# Mutating a minibinder against a response regulator receiver protein

The target was a response regulator receiver protein from an unclassified Picosynechococcus.

Target sequence: MPANTCIISNNSEQKAKLAQCFERNALLSTSFPRNLQNIFELAQQSPLLLIVIALKQDPTLSKKICHSLKKNPLTKNTPLILIKKQGLSEDQQLADAYLPDDFSMRDLEQLVRQLTIGY

Starting binder: GPPPASPGYYINPAALVPPGEDEDEDEDEDEDEDEDEEGLSPATRFYRRLYRRYKRVIREAKRQGRFYSKHALYIVRAARAYLRRA

Backbone model:
């Protein structure tokens, strides 16, 4: 089954935590695209089920990536989770959901259940 | 109103469908589809699994009076369109 879940992050611990959560679901298969073009290439092969952006150290790049994902027909309807600094509440229109960078596995699982496929 | 906030995350209300809003009641019943995986392409098998899983998620949410994802609706519609063309 082709990869249908994308994680963009430069934090290896966070990537591992996210992938661990997704591996528990047989319908999710995870990839770590380096850039937007890699995401679009994956989306051309089959529908993506989830995209996670975890670039908290670069909020400008995070906003640009989220904006681009919401404009492109290949990805605009894919659930988009933005991981951001704890305590920030603005920008509620950039993504479909938000997690703080110290999220728990339980919160991540519940969020994915509500946005995508349930468990 | 929207589902209660869970600790530690926030869902944009625009990404959700409220329970009981004016939505089409879908009466399609695919549980008796006599499909044999013989001859089905990998893409067709994937879209069938996707369709069945997301339909179940939406149906369960409606039964429980919960919000559900607009993306789940999009995926169900896209998978159905693919399967009817295949």
């Amino acid at each position: 089954m082709p990869a249908n879940t994308c994680i963009i992050s430069n934090n290896s611990e966070q990537k591992a935590k996210l992938a661990q959560c997704f591996e528990r679901n047989a319908l999710l298969s995870t990839s770590f695209p380096r850039n937007l073009q890699n995401i679009f290439e994956l989306a051309q092969q089959s529908p993506l089920l989830l995209i996670v952006i975890a670039l908290k150290q670069d909020p400008t790049l995070s906003k640009k990536i989220c904006h681009s994902l919401k404009k492109n027909p290949l990805t605009k309807n894919t659930p988009l989770i933005l991981i951001k600094k704890q305590g920030l509440s603005e920008d509620q229109q950039l993504a479909d959901a938000y997690l703080p960078d110290d999220f728990s596995m339980r919160d991540l699982e519940q969020l994915v259940r509500q946005l995508t496929i349930g468990y | 109103g929207p589902p209660p906030a869970s600790p530690g995350y926030y869902i944009n209300p625009a990404a959700l469908v409220p329970p009981g809003e004016d939505e089409d009641e879908d009466e399609d019943e695919d549980e008796d589809e006599d499909e044999d995986e013989e001859g089905l392409s990998p893409a067709t098998r994937f879209y069938r699994r996707l369709y069945r899983r997301y339909k179940r998620v939406i149906r369960e949410a409606k039964r429980q009076g919960r919000f559900y994802s607009k993306h789940a609706l999009y995926i169900v519609r896209a998978a159905r369109a693919y399967l009817r063309r295949a």

Every structure and outcome below was computed, and none was measured.

## p.Arg53Thr/p.Tyr74Lys

The p.Arg53Thr/p.Tyr74Lys variant was compared with its parent, the starting binder, and its predicted binding was worse. Binder Arg53, in helix 1, had rested on target Leu27, and binder Tyr74, in helix 2, on target Asn77. The variant could not be placed reliably, leaving its contacts unknown. The parent was kept.

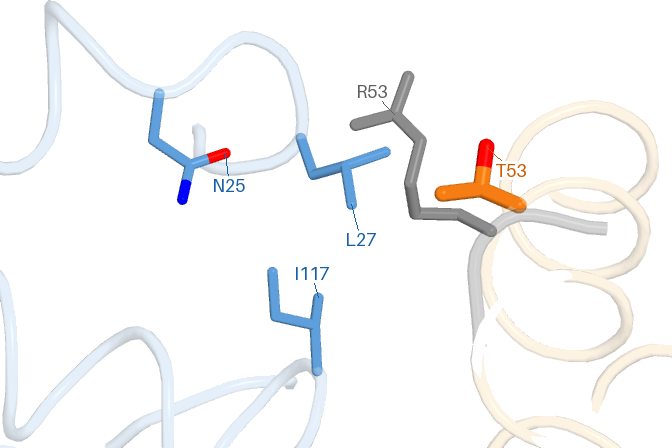
p.Arg53Thr, with the old side chain gray, the new one orange, and target Asn25, Leu27 and Ile117 blue. In every panel, a dashed line is a polar contact in that particular model; the text follows the consensus of the predictions, so the two can differ.

## p.Gly8Lys/p.Leu50Ile/p.Arg53Lys

Carrying p.Gly8Lys/p.Leu50Ile/p.Arg53Lys, the binder formed a weaker modelled interaction than the parent, which stayed. The new loop lysine at position 8 reached target Asp107. In helix 1, however, position 50 traded target Leu49 for Leu27, while position 53 left target Leu27 and only grazed Ile117. Poorer helix packing may have outweighed the loop's gain.

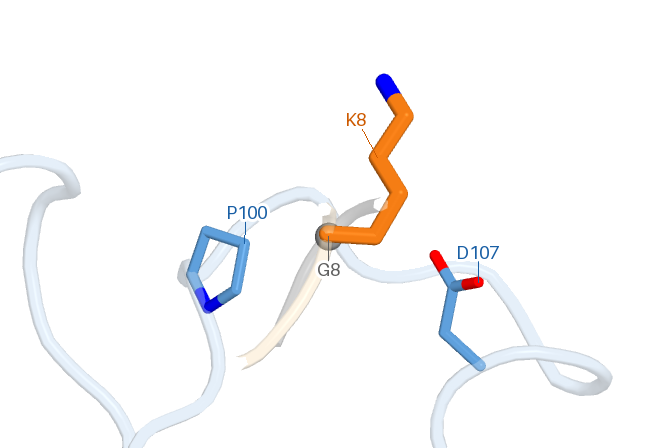
p.Gly8Lys with target Pro100 and Asp107.

## p.Phe46Tyr/p.Phe67Tyr/p.His71Phe

Following p.Phe46Tyr/p.Phe67Tyr/p.His71Phe, predicted binding was enhanced, and this variant became the parent. In helix 2, binder His71 had hydrogen-bonded to target Asp96 and the Asn77 backbone. In a shifted pose, phenylalanine instead nestled among target Leu28, Leu50, Pro79, Leu115 and Thr116, a largely nonpolar patch that plausibly suited its ring.

Binder Tyr46, in helix 1, kept the contact with target Met1 and added hydrogen bonds to target Asn4 and the Leu27 backbone. The binder's loop residue Tyr67 only brushed target Gly118. No mutation could be credited alone.

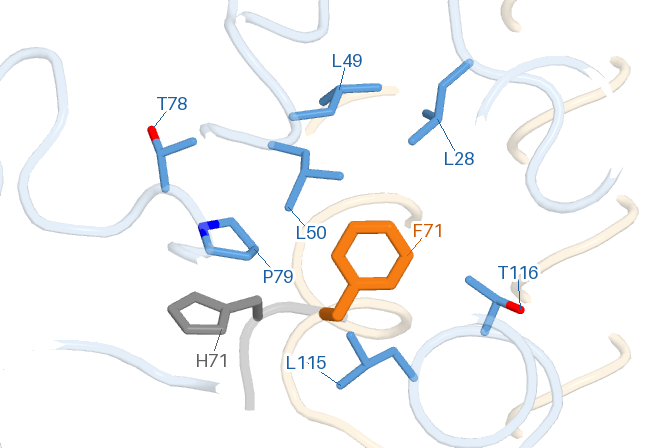
p.His71Phe with target Leu28, Leu50, Pro79, Leu115 and Thr116.

## p.Leu50Ile/p.Arg66Tyr

For p.Leu50Ile/p.Arg66Tyr, the computed verdict was that binding was destabilized, so the parent stood. Either side chain at binder position 50 lay against target Leu27. Loop position 66 went from skimming target Tyr119 to packing against it, and binder Tyr82 gained target Pro47. These contacts did not explain the decline.

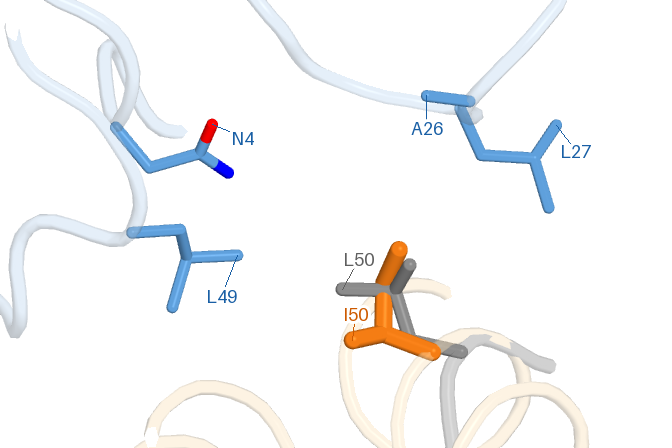
p.Leu50Ile with target Asn4, Ala26, Leu27 and Leu49.

## p.Ala5Ser/p.Ala15Val/p.Ala43Leu

Given p.Ala5Ser/p.Ala15Val/p.Ala43Leu, binding was expected to be about the same, and the parent was retained. In the binder's loop, position 5 still had no stable partner and position 15 still touched target Asp96. Binder Leu43, in helix 1, newly reached target Pro2, without evident net benefit.

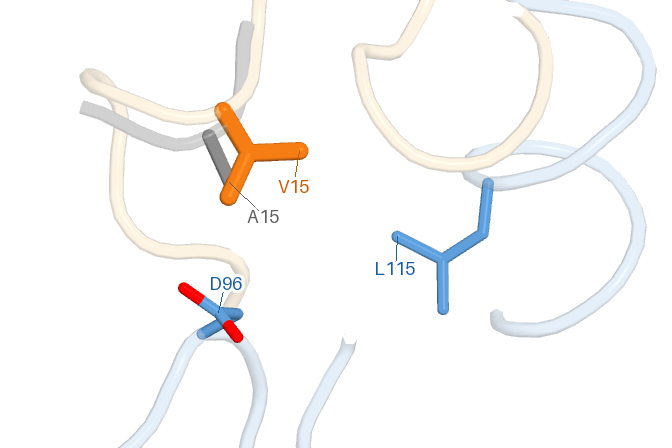
p.Ala15Val with target Asp96 and Leu115.

## p.Ser69Thr/p.Ile75Tyr

According to the prediction, p.Ser69Thr/p.Ile75Tyr made the binder worse at holding the target, and both mutations were dropped. Threonine preserved loop position 69's hydrogen bond to the target Leu115 backbone. Binder Tyr75, in helix 2, added hydrogen bonds to the backbone of target Leu48 and Leu49. But the pose shifted, perhaps to fit the larger ring, and binder Tyr46 and Arg53 lost their bonds to the target backbone.

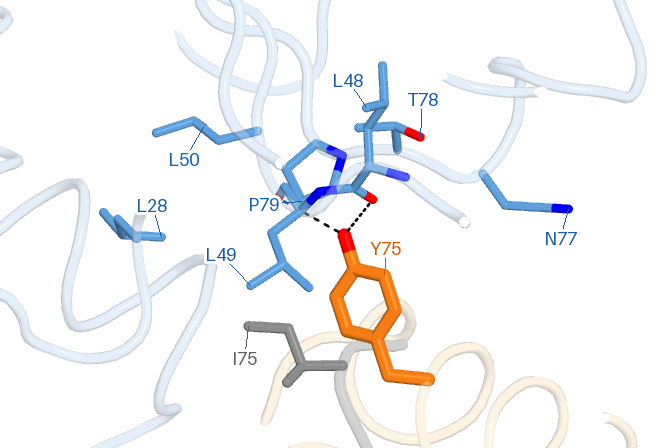
p.Ile75Tyr with target Leu48, Leu49 and Pro79.

## p.Gly8Ala/p.Asn12Arg/p.Phe71Glu

Set against the parent, p.Gly8Ala/p.Asn12Arg/p.Phe71Glu was predicted to bind far worse and was discarded. In the loop, binder Ala8 settled on target Pro100, and binder Arg12 gained target Gln93 and Tyr98 but lost asparagine's bond to the target Gln92 backbone. Of the phenylalanine's partners, binder Glu71 kept only target Pro79. Placing a carboxylate against nonpolar surface was probably costly, since it sheds water without finding replacement hydrogen bonds.

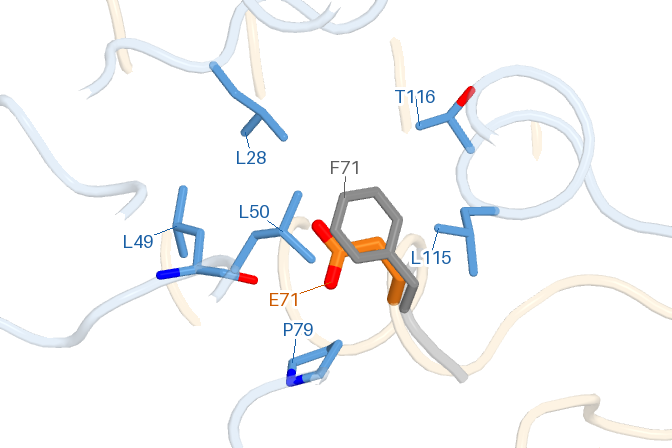
p.Phe71Glu with target Leu28, Leu50, Pro79 and Leu115.

## p.Gly8Thr/p.Phe71Arg

With p.Gly8Thr/p.Phe71Arg, the computed interaction was far weaker than that of the parent, which remained. No dependable pose emerged. Binder Gly8 had hardly engaged the target, whereas binder Phe71 had packed extensively, suggesting that the patch around target Pro79 suited positive charge no better than negative.

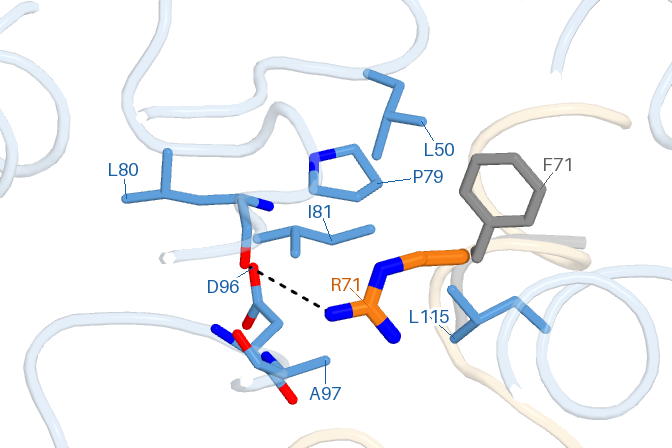
p.Phe71Arg with target Leu50, Pro79, Asp96 and Leu115.

## p.Arg49Glu/p.Ser69Arg/p.Ile75Glu

After p.Arg49Glu/p.Ser69Arg/p.Ile75Glu, predicted binding was greatly reduced, and the parent was kept. Binder Arg49 (helix 1), Ser69 and Ile75 had contacted target Leu27, Leu115 and Leu49, respectively. The new charges may have fitted poorly beside these leucines, but the variant's placement was too uncertain to tell.

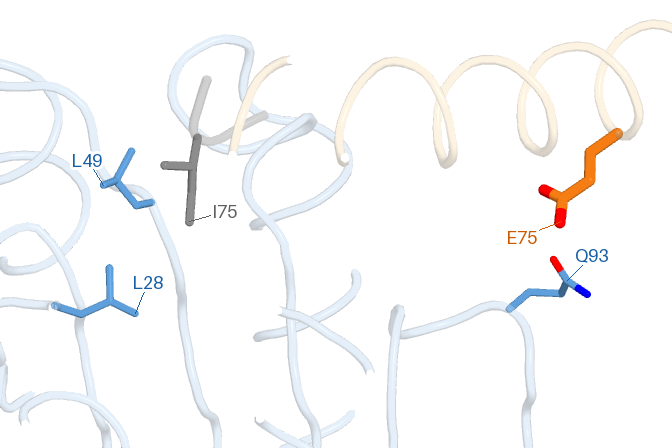
p.Ile75Glu, laid onto the parent's pose, with target Leu28, Leu49 and Gln93.

## p.Tyr9Asn/p.Phe71Glu/p.Ile75Gln

The combination p.Tyr9Asn/p.Phe71Glu/p.Ile75Gln was computed to be strongly destabilizing for binding and was not kept. The binder's loop residue Tyr9 had leaned on target Gln110, Leu111 and Gln114, while binder Phe71 and Ile75 had covered target leucines. Polar replacements presumably weakened both regions, although no trustworthy pose was available to show it.

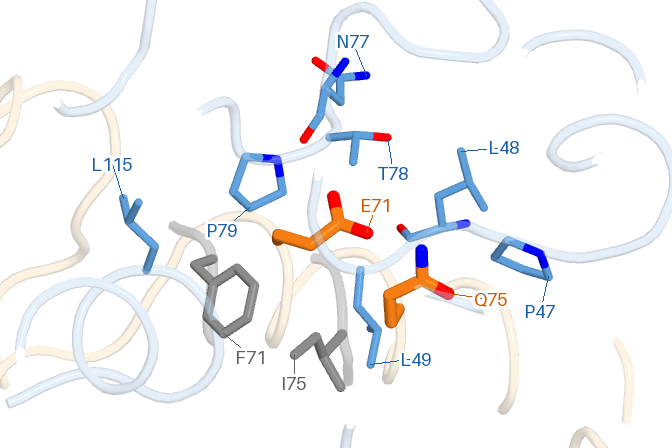
p.Phe71Glu/p.Ile75Gln with target Pro47, Leu49, Pro79 and Leu115.

## p.Tyr9His/p.Tyr10Met/p.Ala72Ile

Given p.Tyr9His/p.Tyr10Met/p.Ala72Ile, expected binding was essentially unaltered, so the parent stayed. Binder His9 left the target helix and hydrogen-bonded to target Tyr119. Binder Met10 preserved the backbone pairing with target Tyr98 and moved its packing to target Leu99 and Leu111, possibly compensating. In helix 2, binder Ile72 met target Thr116, which binder Val57 released.

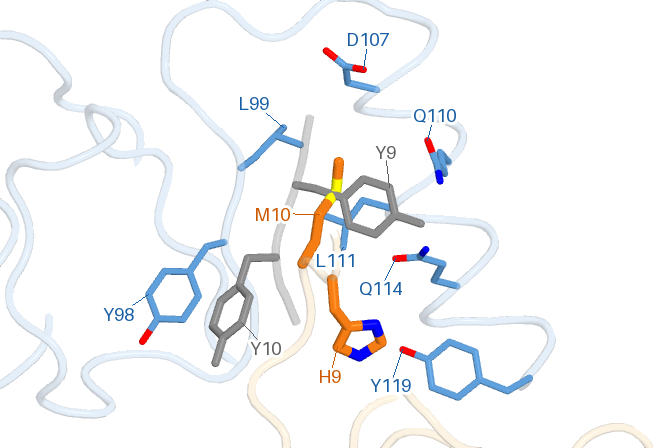
p.Tyr9His/p.Tyr10Met with target Tyr98, Leu99, Leu111 and Tyr119.

## p.Arg53Gly/p.Tyr54Val

In the prediction, p.Arg53Gly/p.Tyr54Val loosened the binder's hold, and the parent was retained. Binder Arg53 and Tyr54, in helix 1, had hydrogen-bonded to the backbone of target Asn25 and Ala26, respectively. Neither replacement made a lasting contact, probably for lack of reach, and the pose shifted. Glycine may also have destabilized the helix.

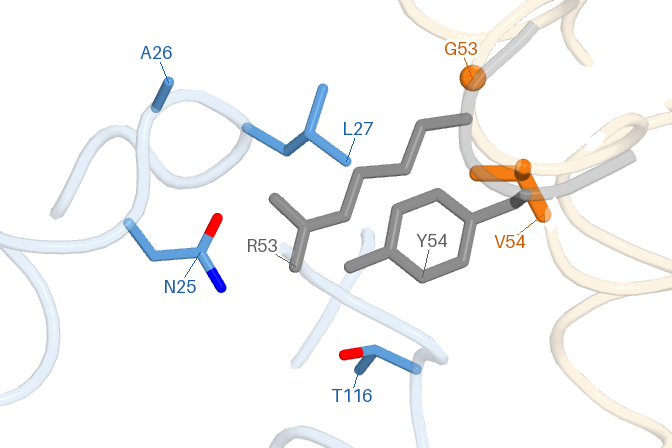
p.Arg53Gly/p.Tyr54Val with target Asn25, Ala26, Leu27 and Thr116.

## p.Gly8Pro/p.Tyr9Glu/p.Phe71Tyr

Compared with the parent, p.Gly8Pro/p.Tyr9Glu/p.Phe71Tyr was judged worse in modelled binding and was set aside. Binder Pro8 touched target Gln114, but binder Glu9 lost the tyrosine's hold on that helix. Binder Tyr71 retained only target Pro79 and Leu115. Even an added hydroxyl may have been unwelcome there, though its effect could not be separated from the loop mutations.

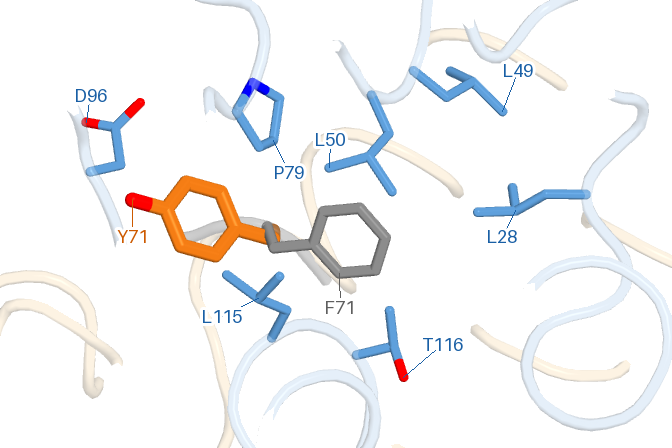
p.Phe71Tyr with target Leu28, Leu50, Pro79 and Leu115.

## p.Arg53Phe/p.Val57Ser

Carrying p.Arg53Phe/p.Val57Ser, the binder formed a stronger predicted interaction and became the new parent. Position 53 gave up its hydrogen bond to the target Asn25 backbone and laid its ring against target Leu27 and Thr116. One helical turn along, binder Ser57 kept target Ile117 but lost Thr116. Covering nonpolar surface was plausibly worth more than the arginine's bond.

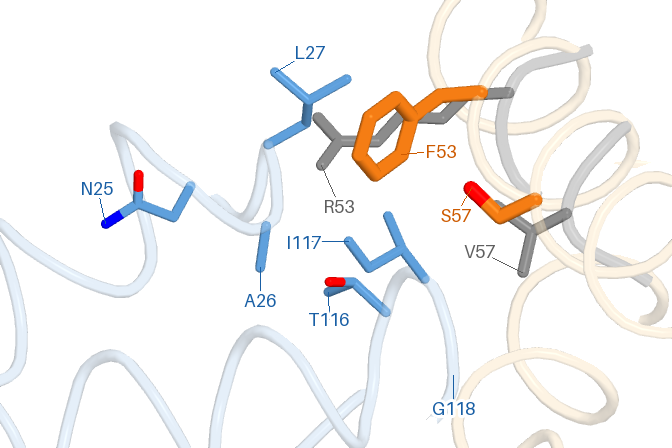
p.Arg53Phe/p.Val57Ser with target Asn25, Leu27, Thr116 and Ile117.

## p.Ala72Leu/p.Ile75Ser/p.Ala78Asp

Following p.Ala72Leu/p.Ile75Ser/p.Ala78Asp, all in helix 2, computed binding fell sharply, and the parent stood. Binder Leu72 reached target Thr116 and Ile117, but binder Ser75 scarcely met target Leu49, and binder Asp78 brought a charge against target Pro47. The pose moved, and helix 1 lost hydrogen bonds to the target backbone. Polar groups facing this nonpolar stretch were a likely liability.

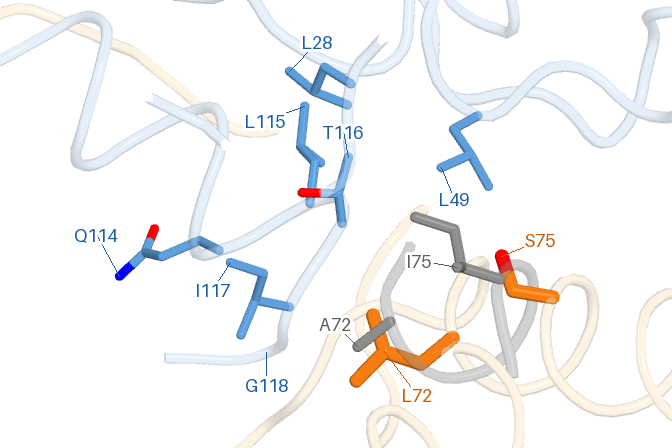
p.Ala72Leu/p.Ile75Ser with target Leu49, Thr116 and Ile117.

## p.Asn12Arg/p.Phe53Arg/p.Phe71Asn

The predicted effect of p.Asn12Arg/p.Phe53Arg/p.Phe71Asn was to destabilize binding, leaving the parent in place. In a shifted pose, binder Arg12 again reached target Gln93 and Tyr98, and binder Arg53 lay on target Leu27 and Ile117. Binder Asn71 hydrogen-bonded to the target Asn77 backbone but lost target Leu50, Ile81, Asp96 and Leu115. As with histidine, a polar bond seemed a poor substitute for phenylalanine's packing.

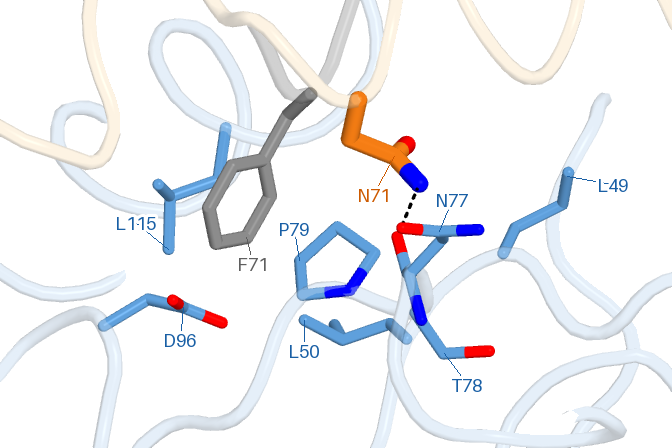
p.Phe71Asn with target Leu50, Asn77, Pro79 and Leu115.

## p.Ala14Ser/p.Ala43Leu/p.Gln64Glu

Given p.Ala14Ser/p.Ala43Leu/p.Gln64Glu, binding was expected to improve, and this variant became the parent. Binder positions 14 (loop) and 64 (helix 1) had no persistent contacts before or after, while binder Leu43 gained target Ser46. As the pose shifted, binder Tyr9 regained target Asp107 and a hydrogen bond to target Gln114, though binder Leu50 left target Leu27. Because p.Ala43Leu had also appeared in a neutral variant, the leucine could not simply take the credit.

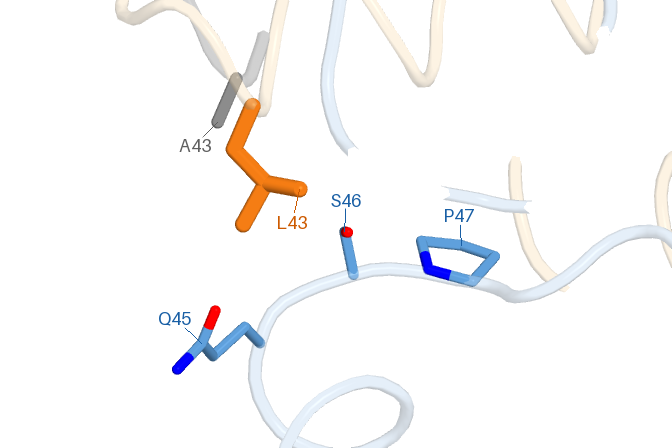
p.Ala43Leu, with the old binder laid onto the new pose, beside target Gln45, Ser46 and Pro47.

## p.Tyr9Arg/p.Tyr47Arg/p.Tyr68Ile

According to the prediction, p.Tyr9Arg/p.Tyr47Arg/p.Tyr68Ile made the binder far worse at holding the target, and the parent was kept. Binder Arg9 formed a salt bridge with target Asp107 but lost the tyrosine's packing against target Leu111 and Gln114. Position 47, in helix 1, still touched target Pro47, and loop position 68 remained marginal. Binder Arg66 lost its bond to the target Tyr119 backbone. These changes only partly explained so large a decline.

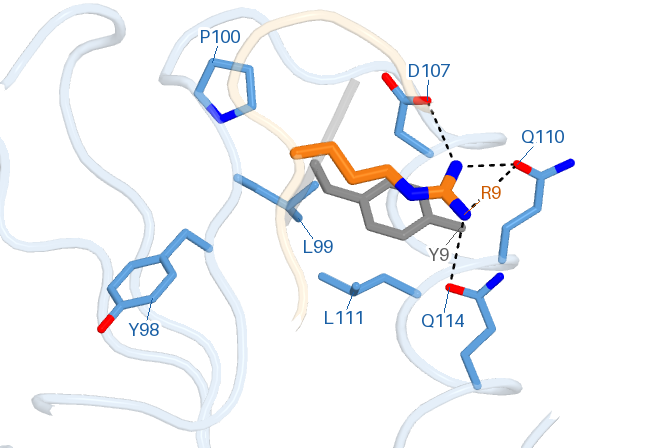
p.Tyr9Arg with target Leu99, Asp107, Gln110, Leu111 and Gln114.

## p.Gly8Glu/p.Tyr10Phe/p.Phe53Leu

Weighed against the parent, p.Gly8Glu/p.Tyr10Phe/p.Phe53Leu was roughly equivalent in predicted binding and was not adopted. Binder Glu8 exchanged glycine's backbone hydrogen bond to target Asp107 for contact with target Pro100, near the like charge of target Asp102. Binder Phe10 kept the tyrosine's contacts, suggesting that the hydroxyl was dispensable. Binder Leu53 held target Leu27 but lost Ile117.

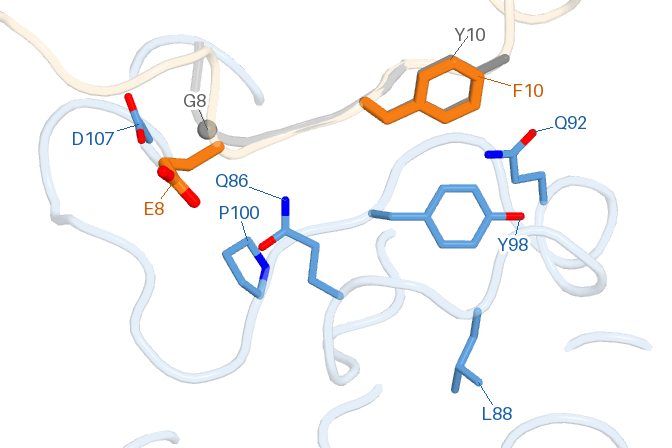
p.Gly8Glu/p.Tyr10Phe with target Gln92, Tyr98, Pro100 and Asp107.

## The final design

The best design carried p.Ala14Ser/p.Ala43Leu/p.Phe46Tyr/p.Arg53Phe/p.Val57Ser/p.Gln64Glu/p.Phe67Tyr/p.His71Phe. It was predicted to bind far better than the starting binder, and its interface was modelled with confidence.

Final binder: GPPPASPGYYINPSALVPPGEDEDEDEDEDEDEDEDEEGLSPLTRYYRRLYRFYKRSIREAKREGRYYSKFALYIVRAARAYLRRA

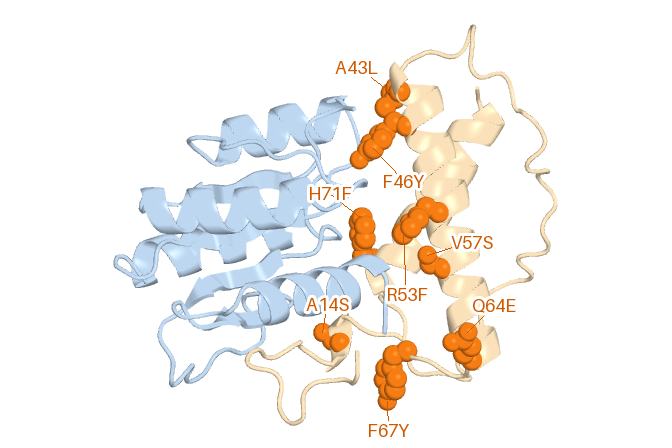
The final complex, with the target pale blue, the binder pale orange and side chains that differ from the start as orange spheres.

## What this target wants from a binder

The predictions favored nonpolar side chains on the binding face of helix 2. Binder Phe71 ended against target Leu49, Thr78, Pro79 and Thr116, and binder Ile75 against target Pro47. Every variant that replaced either with something more polar fared worse, although mutations always came in combination.

On helix 1, they favored a hydrogen-bonding tyrosine at position 46, near target Asn4, and phenylalanine or leucine at 53, against target Leu27. Binder Leu50 and Tyr54 appeared worth preserving.

In the loops, the favored design paired the backbone of binder positions 10 and 12 with target Tyr98 and Asp96, and that of binder positions 67 and 69 with target Tyr119 and Ile117. Position 10 tolerated phenylalanine or methionine, while position 9 did best with a ring, its tyrosine lying along target Leu111 and Gln114.

The predictions argued against charges at binder positions 9, 71 and 75, against shrinking 53 and 54 together, and against assuming that a new hydrogen bond or salt bridge would repay lost packing.